# Tuning an antibody Fv against a bacterial phosphatidylinositol kinase

The target was a protein annotated as a phosphatidylinositol kinase from the FCB group of bacteria, or possibly one domain of it. The site comprised strands and loops from the first part of its chain, together with its C-terminal tail.

Target sequence: MRQAEIYRNGTLAGVITQYPEKRYEFRYTDEWFQNNALPAISLTLPKTQQVYQSDHLFPFFFNMLSEGVNRQLQARQLRIDEKDYFGLLIATAGADTIGAVTVKPLV

Starting Fv: VH: QVQLVQSGAEVKKPGASVKVSCKAFGYTFTKSVIHWVRQAPGQGLEWVGWINPKVSQTNYAQKFQGRVTMTRDTSISTAYMELSRLRSDDTAVYYCARYLNNEGQMDIWGQGTMVTVSS VL: DIQMTQSPSSVSASVGDRVTIACRASESVGNDLNWYQQRPGKAPQLLIYAASKLQSGVPSRFSGSGSGTDFTLTINSLQPEDFATYYCQQIGSKDVTFGGGTKLEIK

Predicted structure:
């Protein structure tokens, strides 16, 4: 199991979990979910529910990755499997990237 | 030095509850998951569940679902496991362990807390 | 649940011997398998993680091998301090499970 914290503009918004078997869960924090002034992280992850489950990396997070040959080059340089999308996410999305969203893996 | 220090031994009657504490030293408590594992006398290791201390997210083994509650107090870097409706087969040493996210190993264990359930 | 079968349940050996301990998973866990040593009255201590990676501070006489469903812990040139109980652990599913243990005793 691997977890990462999802920050928006420096505030913790949620936690993404990769379970073994490539199952994913995204959970908004109680504070972010209950605060109607705070937006959803993505239009595909609306605050109409607090917890989302998927058999693949959620599209918003997948779209944070490099594409094509750039992803292949990053994967080789980082010594991460090119198809380990979650591994690539936590290795590359620690700085401000898309929509001021950052990904910080647990230790 | 990194360590986990647990509360002392407990003796309980059937039907009671027990709450075991696990205090973290030498690392950032909220940055790693804590697992709980028990061991009955002369028996093997049995996983109870885990807590993410940052957000209080939990996952419990099915056997304990409905009887176990894991909590924490981040101000004192302490995790808790409470087991309710105790029975004699809950007699065990209860361990907490730090879980490392990258490779999924439990690298640091508490010293264990003996819980005895007897009439 | 993934069930872990350890064999043998106990083994007698002499100092200097080579000992192997087997662990079998009921379904594939990839490389998501750890080995622990437990001395009497002590907490478990991590030996091997990711099937074959040696934990820092563990002597090189310990090694792990295997993947998928079949795993082996090997102790070369057994030392007096190695007489303990050994557990495998799978982390290849949402629920964690341990093997039943192998008690290594002095002959």
């Amino acid at each position: 199991m691997r977890q990462a914290e999802i920050y928006r503009n420096g505030t913790l918004a949620g936690v993404i979990t990769q379970y073994p078997e490539k199952r994913y869960e995204f959970r908004y924090t109680d504070e972010w979910f209950q605060n109607n002034a705070l937006p959803a992280i993505s239009l595909t992850l609306p605050k109409t529910q607090q917890v989302y489950q998927s058999d693949h990396l959620f599209p918003f997070f997948f779209n944070m990755l490099s594409e094509g040959v750039n992803r292949q080059l990053q994967a080789r340089q980082l010594r991460i499997d090119e198809k380990d999308y979650f591994g690539l996410l936590i290795a590359t999305a620690g700085a401000d990237t898309i929509g001021a969203v950052t990904v910080k893996p647990l230790v | 030095q990194v360590q986990l220090v647990q509360s002392g031994a407990e003796v309980k009657k059937p039907g009671a509850s027990v709450k075991v504490s696990c205090k973290a030293f030498g690392y950032t408590f909220t940055k790693s998951v804590i697992h709980w594992v028990r061991q009955a006398p002369g028996q093997g290791l049995e996983w109870v569940g885990w807590i993410n201390p940052k957000v209080s997210q939990t996952n419990y083994a099915q056997k304990f679902q409905g009887r176990v509650t894991m909590t924490r107090d981040t101000s004192i870097s302490t995790a808790y496991m409470e087991l309710s409706r105790l029975r004699s087969d809950d007699t065990a040493v209860y361990y907490c362990a730090r879980y490392l996210n990258n490779e999924g190993q439990m690298d640091i264990w508490g010293q264990g807390t003996m819980v005895t359930v007897s009439s | 649940d993934i069930q872990m079968t350890q064999s043998p349940s106990s083994v007698s050996a002499s100092v200097g011997d080579r000992v192997t301990i087997a662990c079998r998973a009921s379904e594939s866990v990839g490389n998501d398998l750890n080995w622990y040593q437990q001395r009497p009255g002590k907490a478990p201590q991590l030996l091997i993680y990711a099937a074959s990676k040696l934990q820092s501070g563990v002597p090189s006489r310990f090694s792990g091998s295997g993947s998928g469903t079949d795993f082996t812990l090997t102790i070369n040139s057994l030392q007096p301090e190695d007489f303990a109980t050994y557990y495998c652990q799978q982390i290849g599913s949402k629920d964690v499970t341990f093997g039943g243990g192998t008690k290594l005793e002095i002959k």

Every structure and binding outcome described here came from computation, not experiment. Antibody residues carry H: or L: for the heavy or light chain and are numbered sequentially along each, while target residues have no prefix. Each round made one mutation in the template, the best design up to that point.

## Round 1: L:G92W

L:G92, in CDR-L3, only grazed P20 and E21 in a target loop. Swapping in tryptophan was predicted to make the Fv a weaker binder, so the template stood. The indole lay against both residues, but that added contact may not have repaid the loss of glycine's small size or backbone freedom.

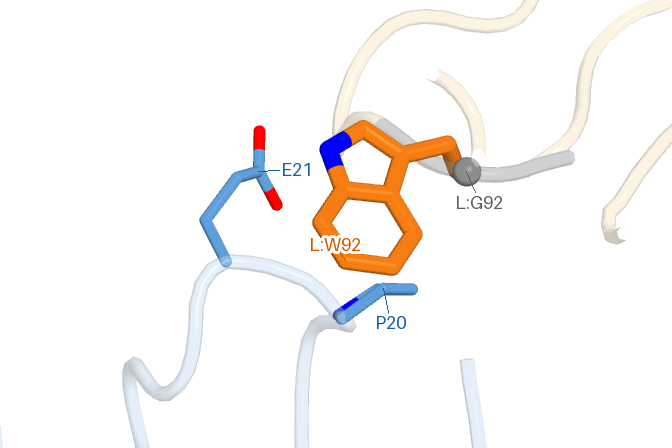
L:G92W beside P20 and E21, with the old side chain in gray, the new one in orange and target residues in blue. Only one of the repeated predictions is pictured each time, with dashes for its possible hydrogen bonds; the text counts only contacts that most of the models share.

## Round 2: H:N101Q

H:N101, in CDR-H3, sat against R2, L106 and V107 and hydrogen-bonded to the backbones of Q3, L106 and V107. Predicted binding with glutamine improved, and this variant became the template. The hydrogen bonds survived, the side chain's packing shifted from V107 to Q3, and H:L100 now met V107. The extra methylene probably let the amide reach the same backbone groups with a better fit.

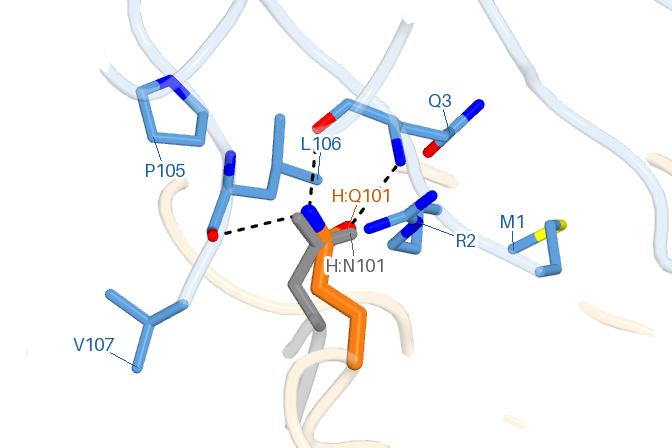
H:N101Q among R2, Q3, L106 and V107.

## Round 3: H:K31R

H:K31, in CDR-H1, formed a salt bridge with E5 and a main-chain hydrogen bond with V107. In the arginine variant, the modelled bond with the target was stronger than in the template, and the mutation was carried forward. Arginine kept both interactions, hydrogen-bonded to the P105 backbone and leaned on K104. Fuller contact with the tail seemingly outweighed the like charge of K104.

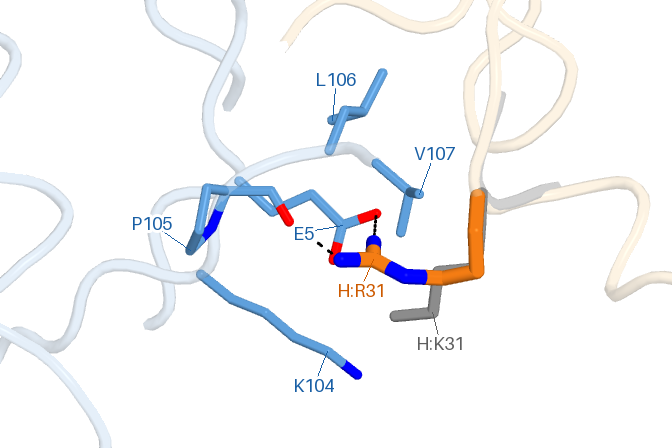
H:K31R with E5, K104, P105 and V107.

## Round 4: H:G104Y

H:G104, in CDR-H3, had no lasting contact with the target. The tyrosine variant was predicted to lose a great deal of affinity and was dropped. It could not be placed reliably on the target, so contacts offered no explanation, although a bulky ring might have distorted the loop.

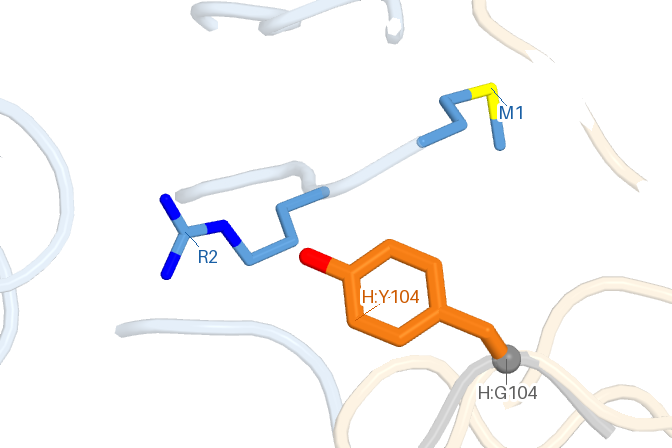
H:G104Y laid onto the template's pose, near M1 and R2.

## Round 5: L:K94R

L:K94, in CDR-L3, rested on Y19 and shared a backbone hydrogen bond with E21. Swapping in arginine was predicted to leave an about equally good binder, and lysine stayed. Arginine still met Y19, though the hydrogen bond and the contact of H:V33 with M1 disappeared. Either long side chain could apparently cover the tyrosine ring.

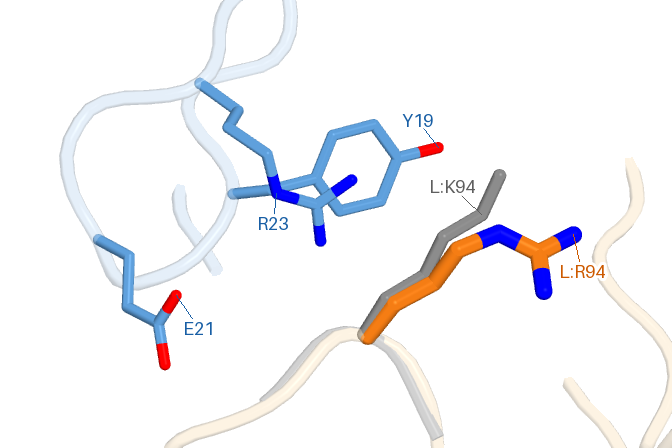
L:K94R with Y19, E21 and R23.

## Round 6: L:G92E

In the current template, L:G92 just brushed P20. Computed binding with glutamate worsened, so glycine remained. Glutamate engaged P20 no better, and H:V33 came away from M1. An acid near E21 may have been unwelcome, but the similar result with tryptophan suggested a preference for glycine itself.

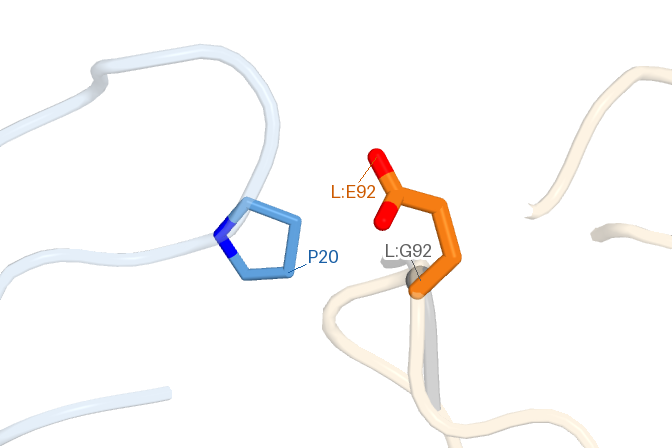
L:G92E next to P20.

## Round 7: H:Q57F

H:Q57, in CDR-H2, hydrogen-bonded to Q3 and E25 and lay against R27. In the phenylalanine variant, the predicted bond with the target was stronger, making it the new template. The ring gave up those hydrogen bonds and spread over V15, R27 and T29. Exposed hydrogen bonds compete with water, so burying the nonpolar parts of this patch was probably worth more.

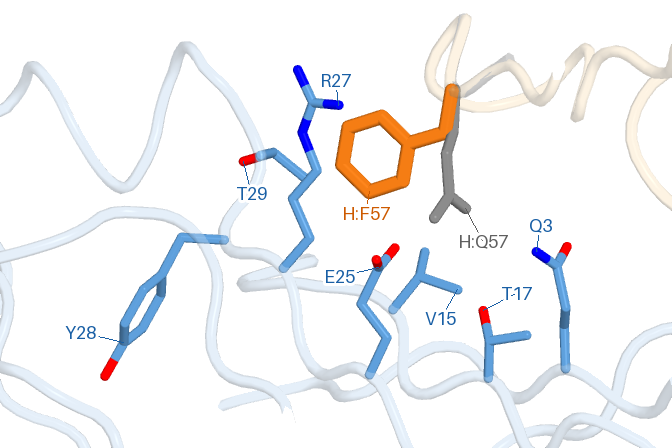
H:Q57F with Q3, V15, E25, R27 and T29.

## Round 8: H:N52Y

H:N52, also in CDR-H2, hydrogen-bonded to Q3. The tyrosine variant lost predicted affinity sharply and was set aside. Tyrosine hydrogen-bonded to E5 instead and touched V15 and L106, while H:V33 parted from M1, H:W50 from Q3 and H:V55 from V15. The large ring likely made its own contacts at its neighbours' expense.

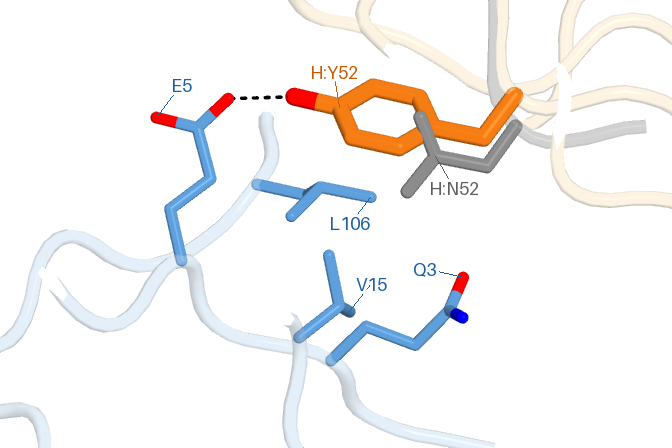
H:N52Y amid Q3, E5, V15 and L106.

## Round 9: H:R31W

H:R31 paired with E5, lay along K104 and hydrogen-bonded to the P105 and V107 backbones. Swapping in tryptophan gave a binder expected to be about as good, and the template kept arginine. Of those interactions only the main-chain bond to V107 remained, and the indole settled on that residue. This packing, with relief from the repulsion of K104, may have offset the lost polar contacts.

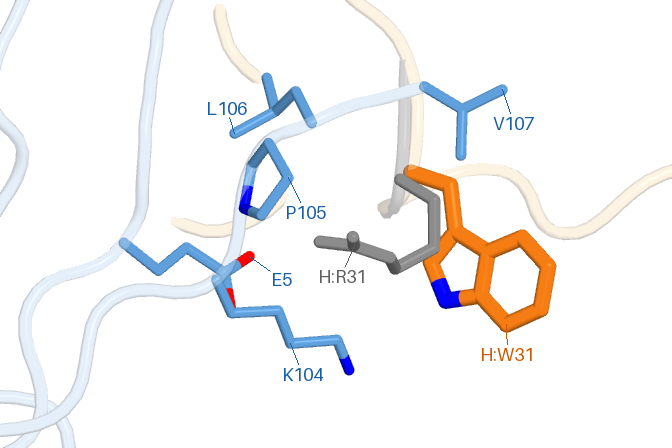
H:R31W with E5, K104, P105 and V107.

## Round 10: H:V55W

H:V55, in CDR-H2, made a hydrophobic contact with V15. Modelled binding with tryptophan worsened greatly, so valine was retained. The indole reached L12 and V15, but H:F57 lost its hold on V15. The two aromatic side chains probably competed for a patch too small for both.

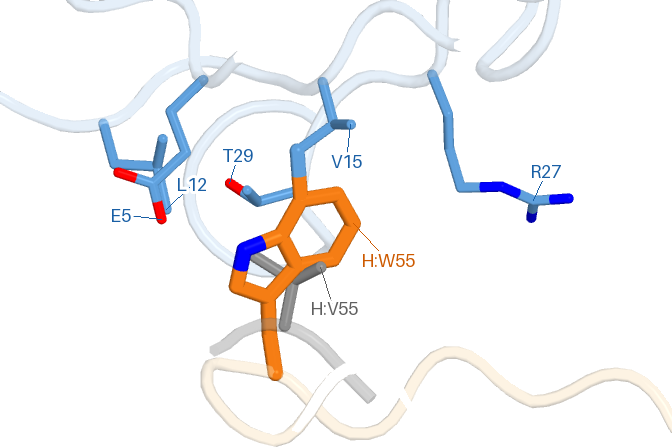
H:V55W near L12, V15, R27 and T29.

## Round 11: H:Q101G

H:Q101 nestled against R2, Q3 and L106 and hydrogen-bonded to the backbone at both ends of the target chain. In the glycine variant, the computed bond with the target was weaker, and the template was unchanged. Only the main-chain link to V107 persisted here, and H:S32 lost its own hydrogen bond to V107. The amide side chain thus appeared to anchor the loop between the target's termini.

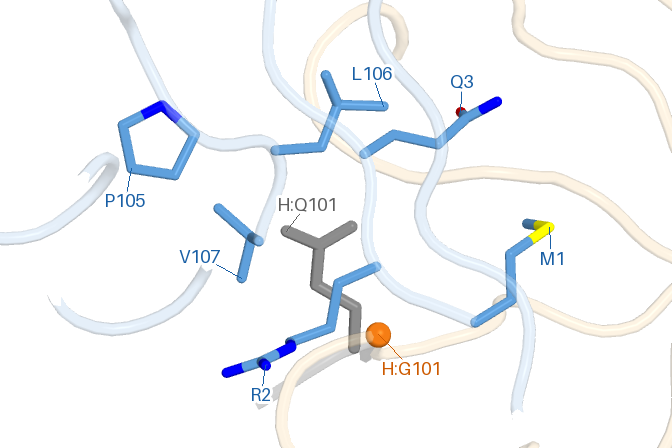
H:Q101G with R2, Q3, L106 and V107.

## Round 12: L:S93R

L:S93, in CDR-L3, made only glancing contact with P20 and E21. The arginine variant was predicted to keep roughly the template's affinity and was not adopted. Arginine did form a salt bridge with E21, but the cost of desolvating the charges and ordering a flexible side chain may have cancelled the benefit.

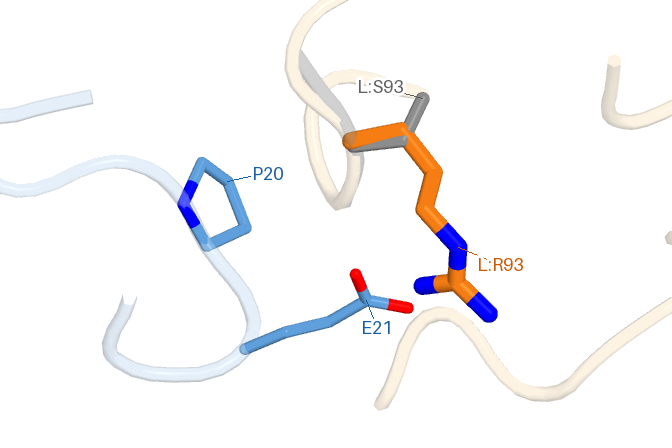
L:S93R beside P20 and E21.

## Round 13: H:Y99L

H:Y99, in CDR-H3, pressed against M1 and hydrogen-bonded to its backbone. Swapping in leucine left a weaker predicted binder, so tyrosine stayed. Leucine lost both interactions and scarcely reached V107, while H:V33 slipped off M1 and H:W50 off Q3. The ring and its hydroxyl probably helped seat the target's N-terminus.

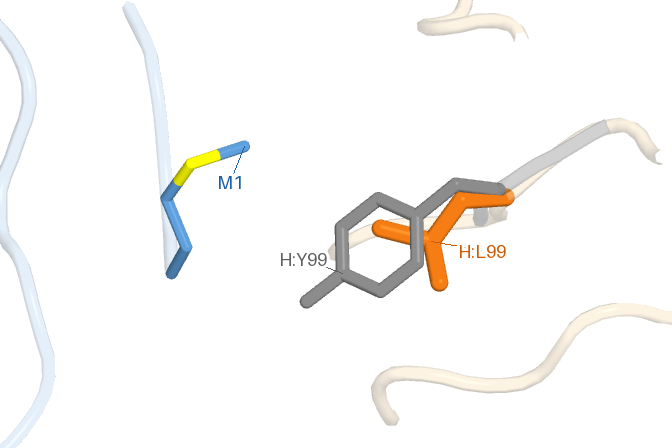
H:Y99L next to M1.

## Round 14: H:Q101F

H:Q101 still hydrogen-bonded to the backbones of Q3, L106 and V107. Predicted binding with phenylalanine worsened by a wide margin, and glutamine was kept. The ring touched M1, R2, Q3, L106 and V107 but made no hydrogen bonds, and H:V33, H:W50 and H:L100 all lost packing. It likely crowded the site and covered backbone groups without satisfying them.

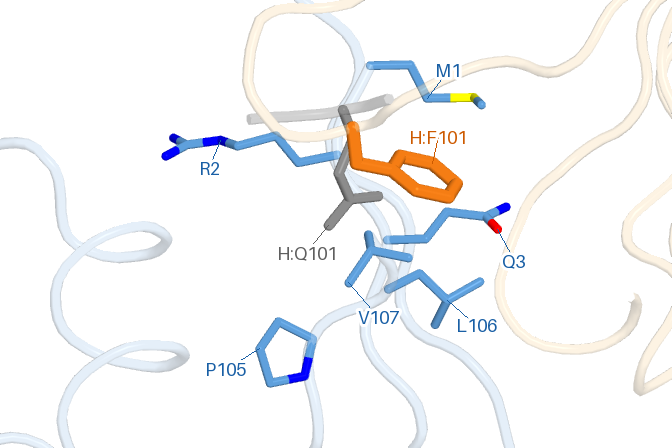
H:Q101F among M1, R2, Q3, L106 and V107.

## Round 15: H:L100F

H:L100, in CDR-H3, leaned on V107. In the phenylalanine variant, the modelled bond was about as strong as in the template, which kept leucine. The ring also met V107, while H:Q101 traded its main-chain bond to V107 for packing and H:W50 left Q3. Either hydrophobic side chain seemed adequate here.

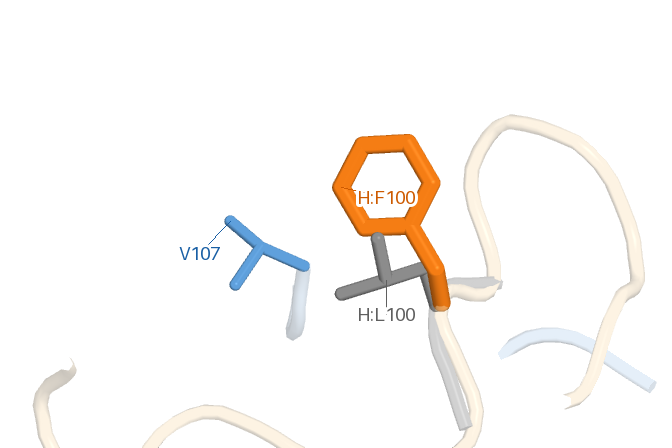
H:L100F beside V107.

## Round 16: H:W50L

H:W50, in CDR-H2, covered M1 and Q3. The leucine variant was expected to lose affinity and was discarded. Leucine touched only M1, H:V33 lost that residue, and H:F57 exchanged V15 and R27 for M1 and Q3. The phenylalanine may have moved toward the space the indole had vacated, uncovering much of its own patch.

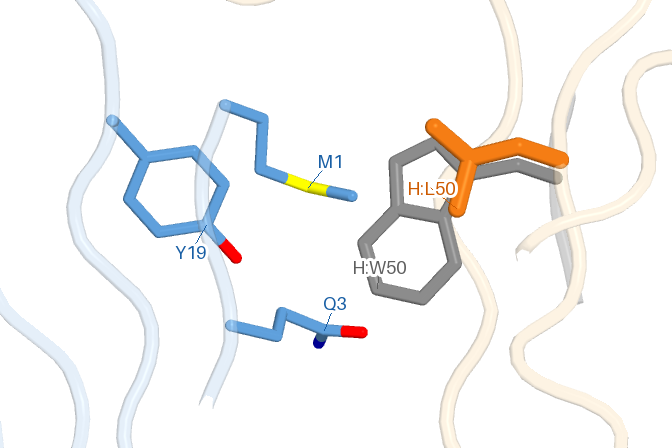
H:W50L with M1, Q3 and Y19.

## Round 17: H:S32M

H:S32, in CDR-H1, hydrogen-bonded to the V107 backbone. Swapping in methionine was predicted to leave a comparable binder, so serine remained. Methionine lay against V107, as H:Q101 now did too, which plausibly made up for the missing hydrogen bond.

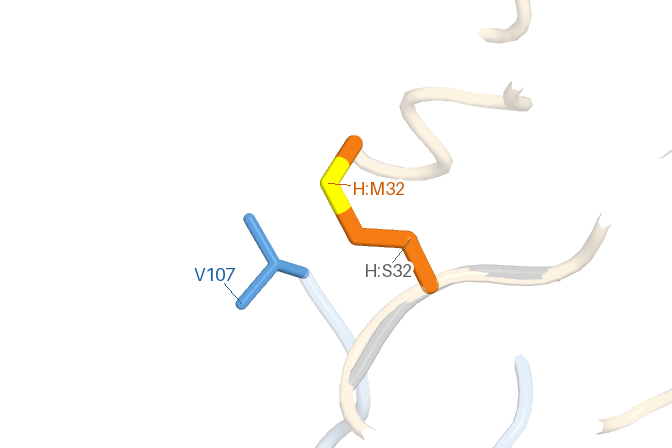
H:S32M next to V107.

## The final template: H:K31R/H:Q57F/H:N101Q

The best design of the series carried H:K31R/H:Q57F/H:N101Q. It was predicted to bind far better than the starting Fv, and its interface was modelled with confidence.

Final Fv: VH: QVQLVQSGAEVKKPGASVKVSCKAFGYTFTRSVIHWVRQAPGQGLEWVGWINPKVSFTNYAQKFQGRVTMTRDTSISTAYMELSRLRSDDTAVYYCARYLQNEGQMDIWGQGTMVTVSS VL: DIQMTQSPSSVSASVGDRVTIACRASESVGNDLNWYQQRPGKAPQLLIYAASKLQSGVPSRFSGSGSGTDFTLTINSLQPEDFATYYCQQIGSKDVTFGGGTKLEIK

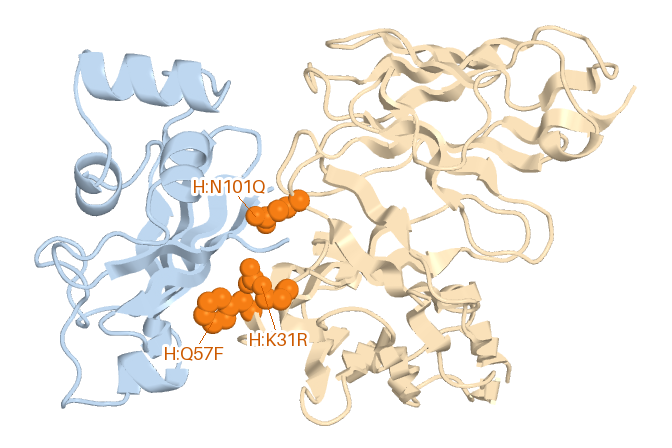
The final complex, with the target in pale blue, the Fv in pale orange and the side chains of H:K31R/H:Q57F/H:N101Q as orange spheres.

## What this target wants from a binder

The predictions favored a heavy chain that held both ends of the target together. Glutamine at H:101 bonded to the Q3 and L106 backbones and outranked asparagine, glycine and phenylalanine. The aromatics H:Y99 and H:W50 lay against M1, and both outranked leucine. Nearby, the models preferred phenylalanine at H:57 over the V15, R27 and T29 patch, accompanied by the compact H:V55 and the small, polar H:N52. At H:31, arginine did better than lysine and tryptophan about matched it, so contact with the tail seemed to matter more than charge.

H:32, H:100, L:93 and L:94 each tolerated the one alternative tried, with no predicted gain. The changes to avoid were replacing glycine at L:92 and, above all, putting bulky aromatics at H:52, H:55, H:101 or H:104. Extra contacts at one position tended to lower predicted affinity when they displaced several neighbours or left the target's backbone without hydrogen-bond partners.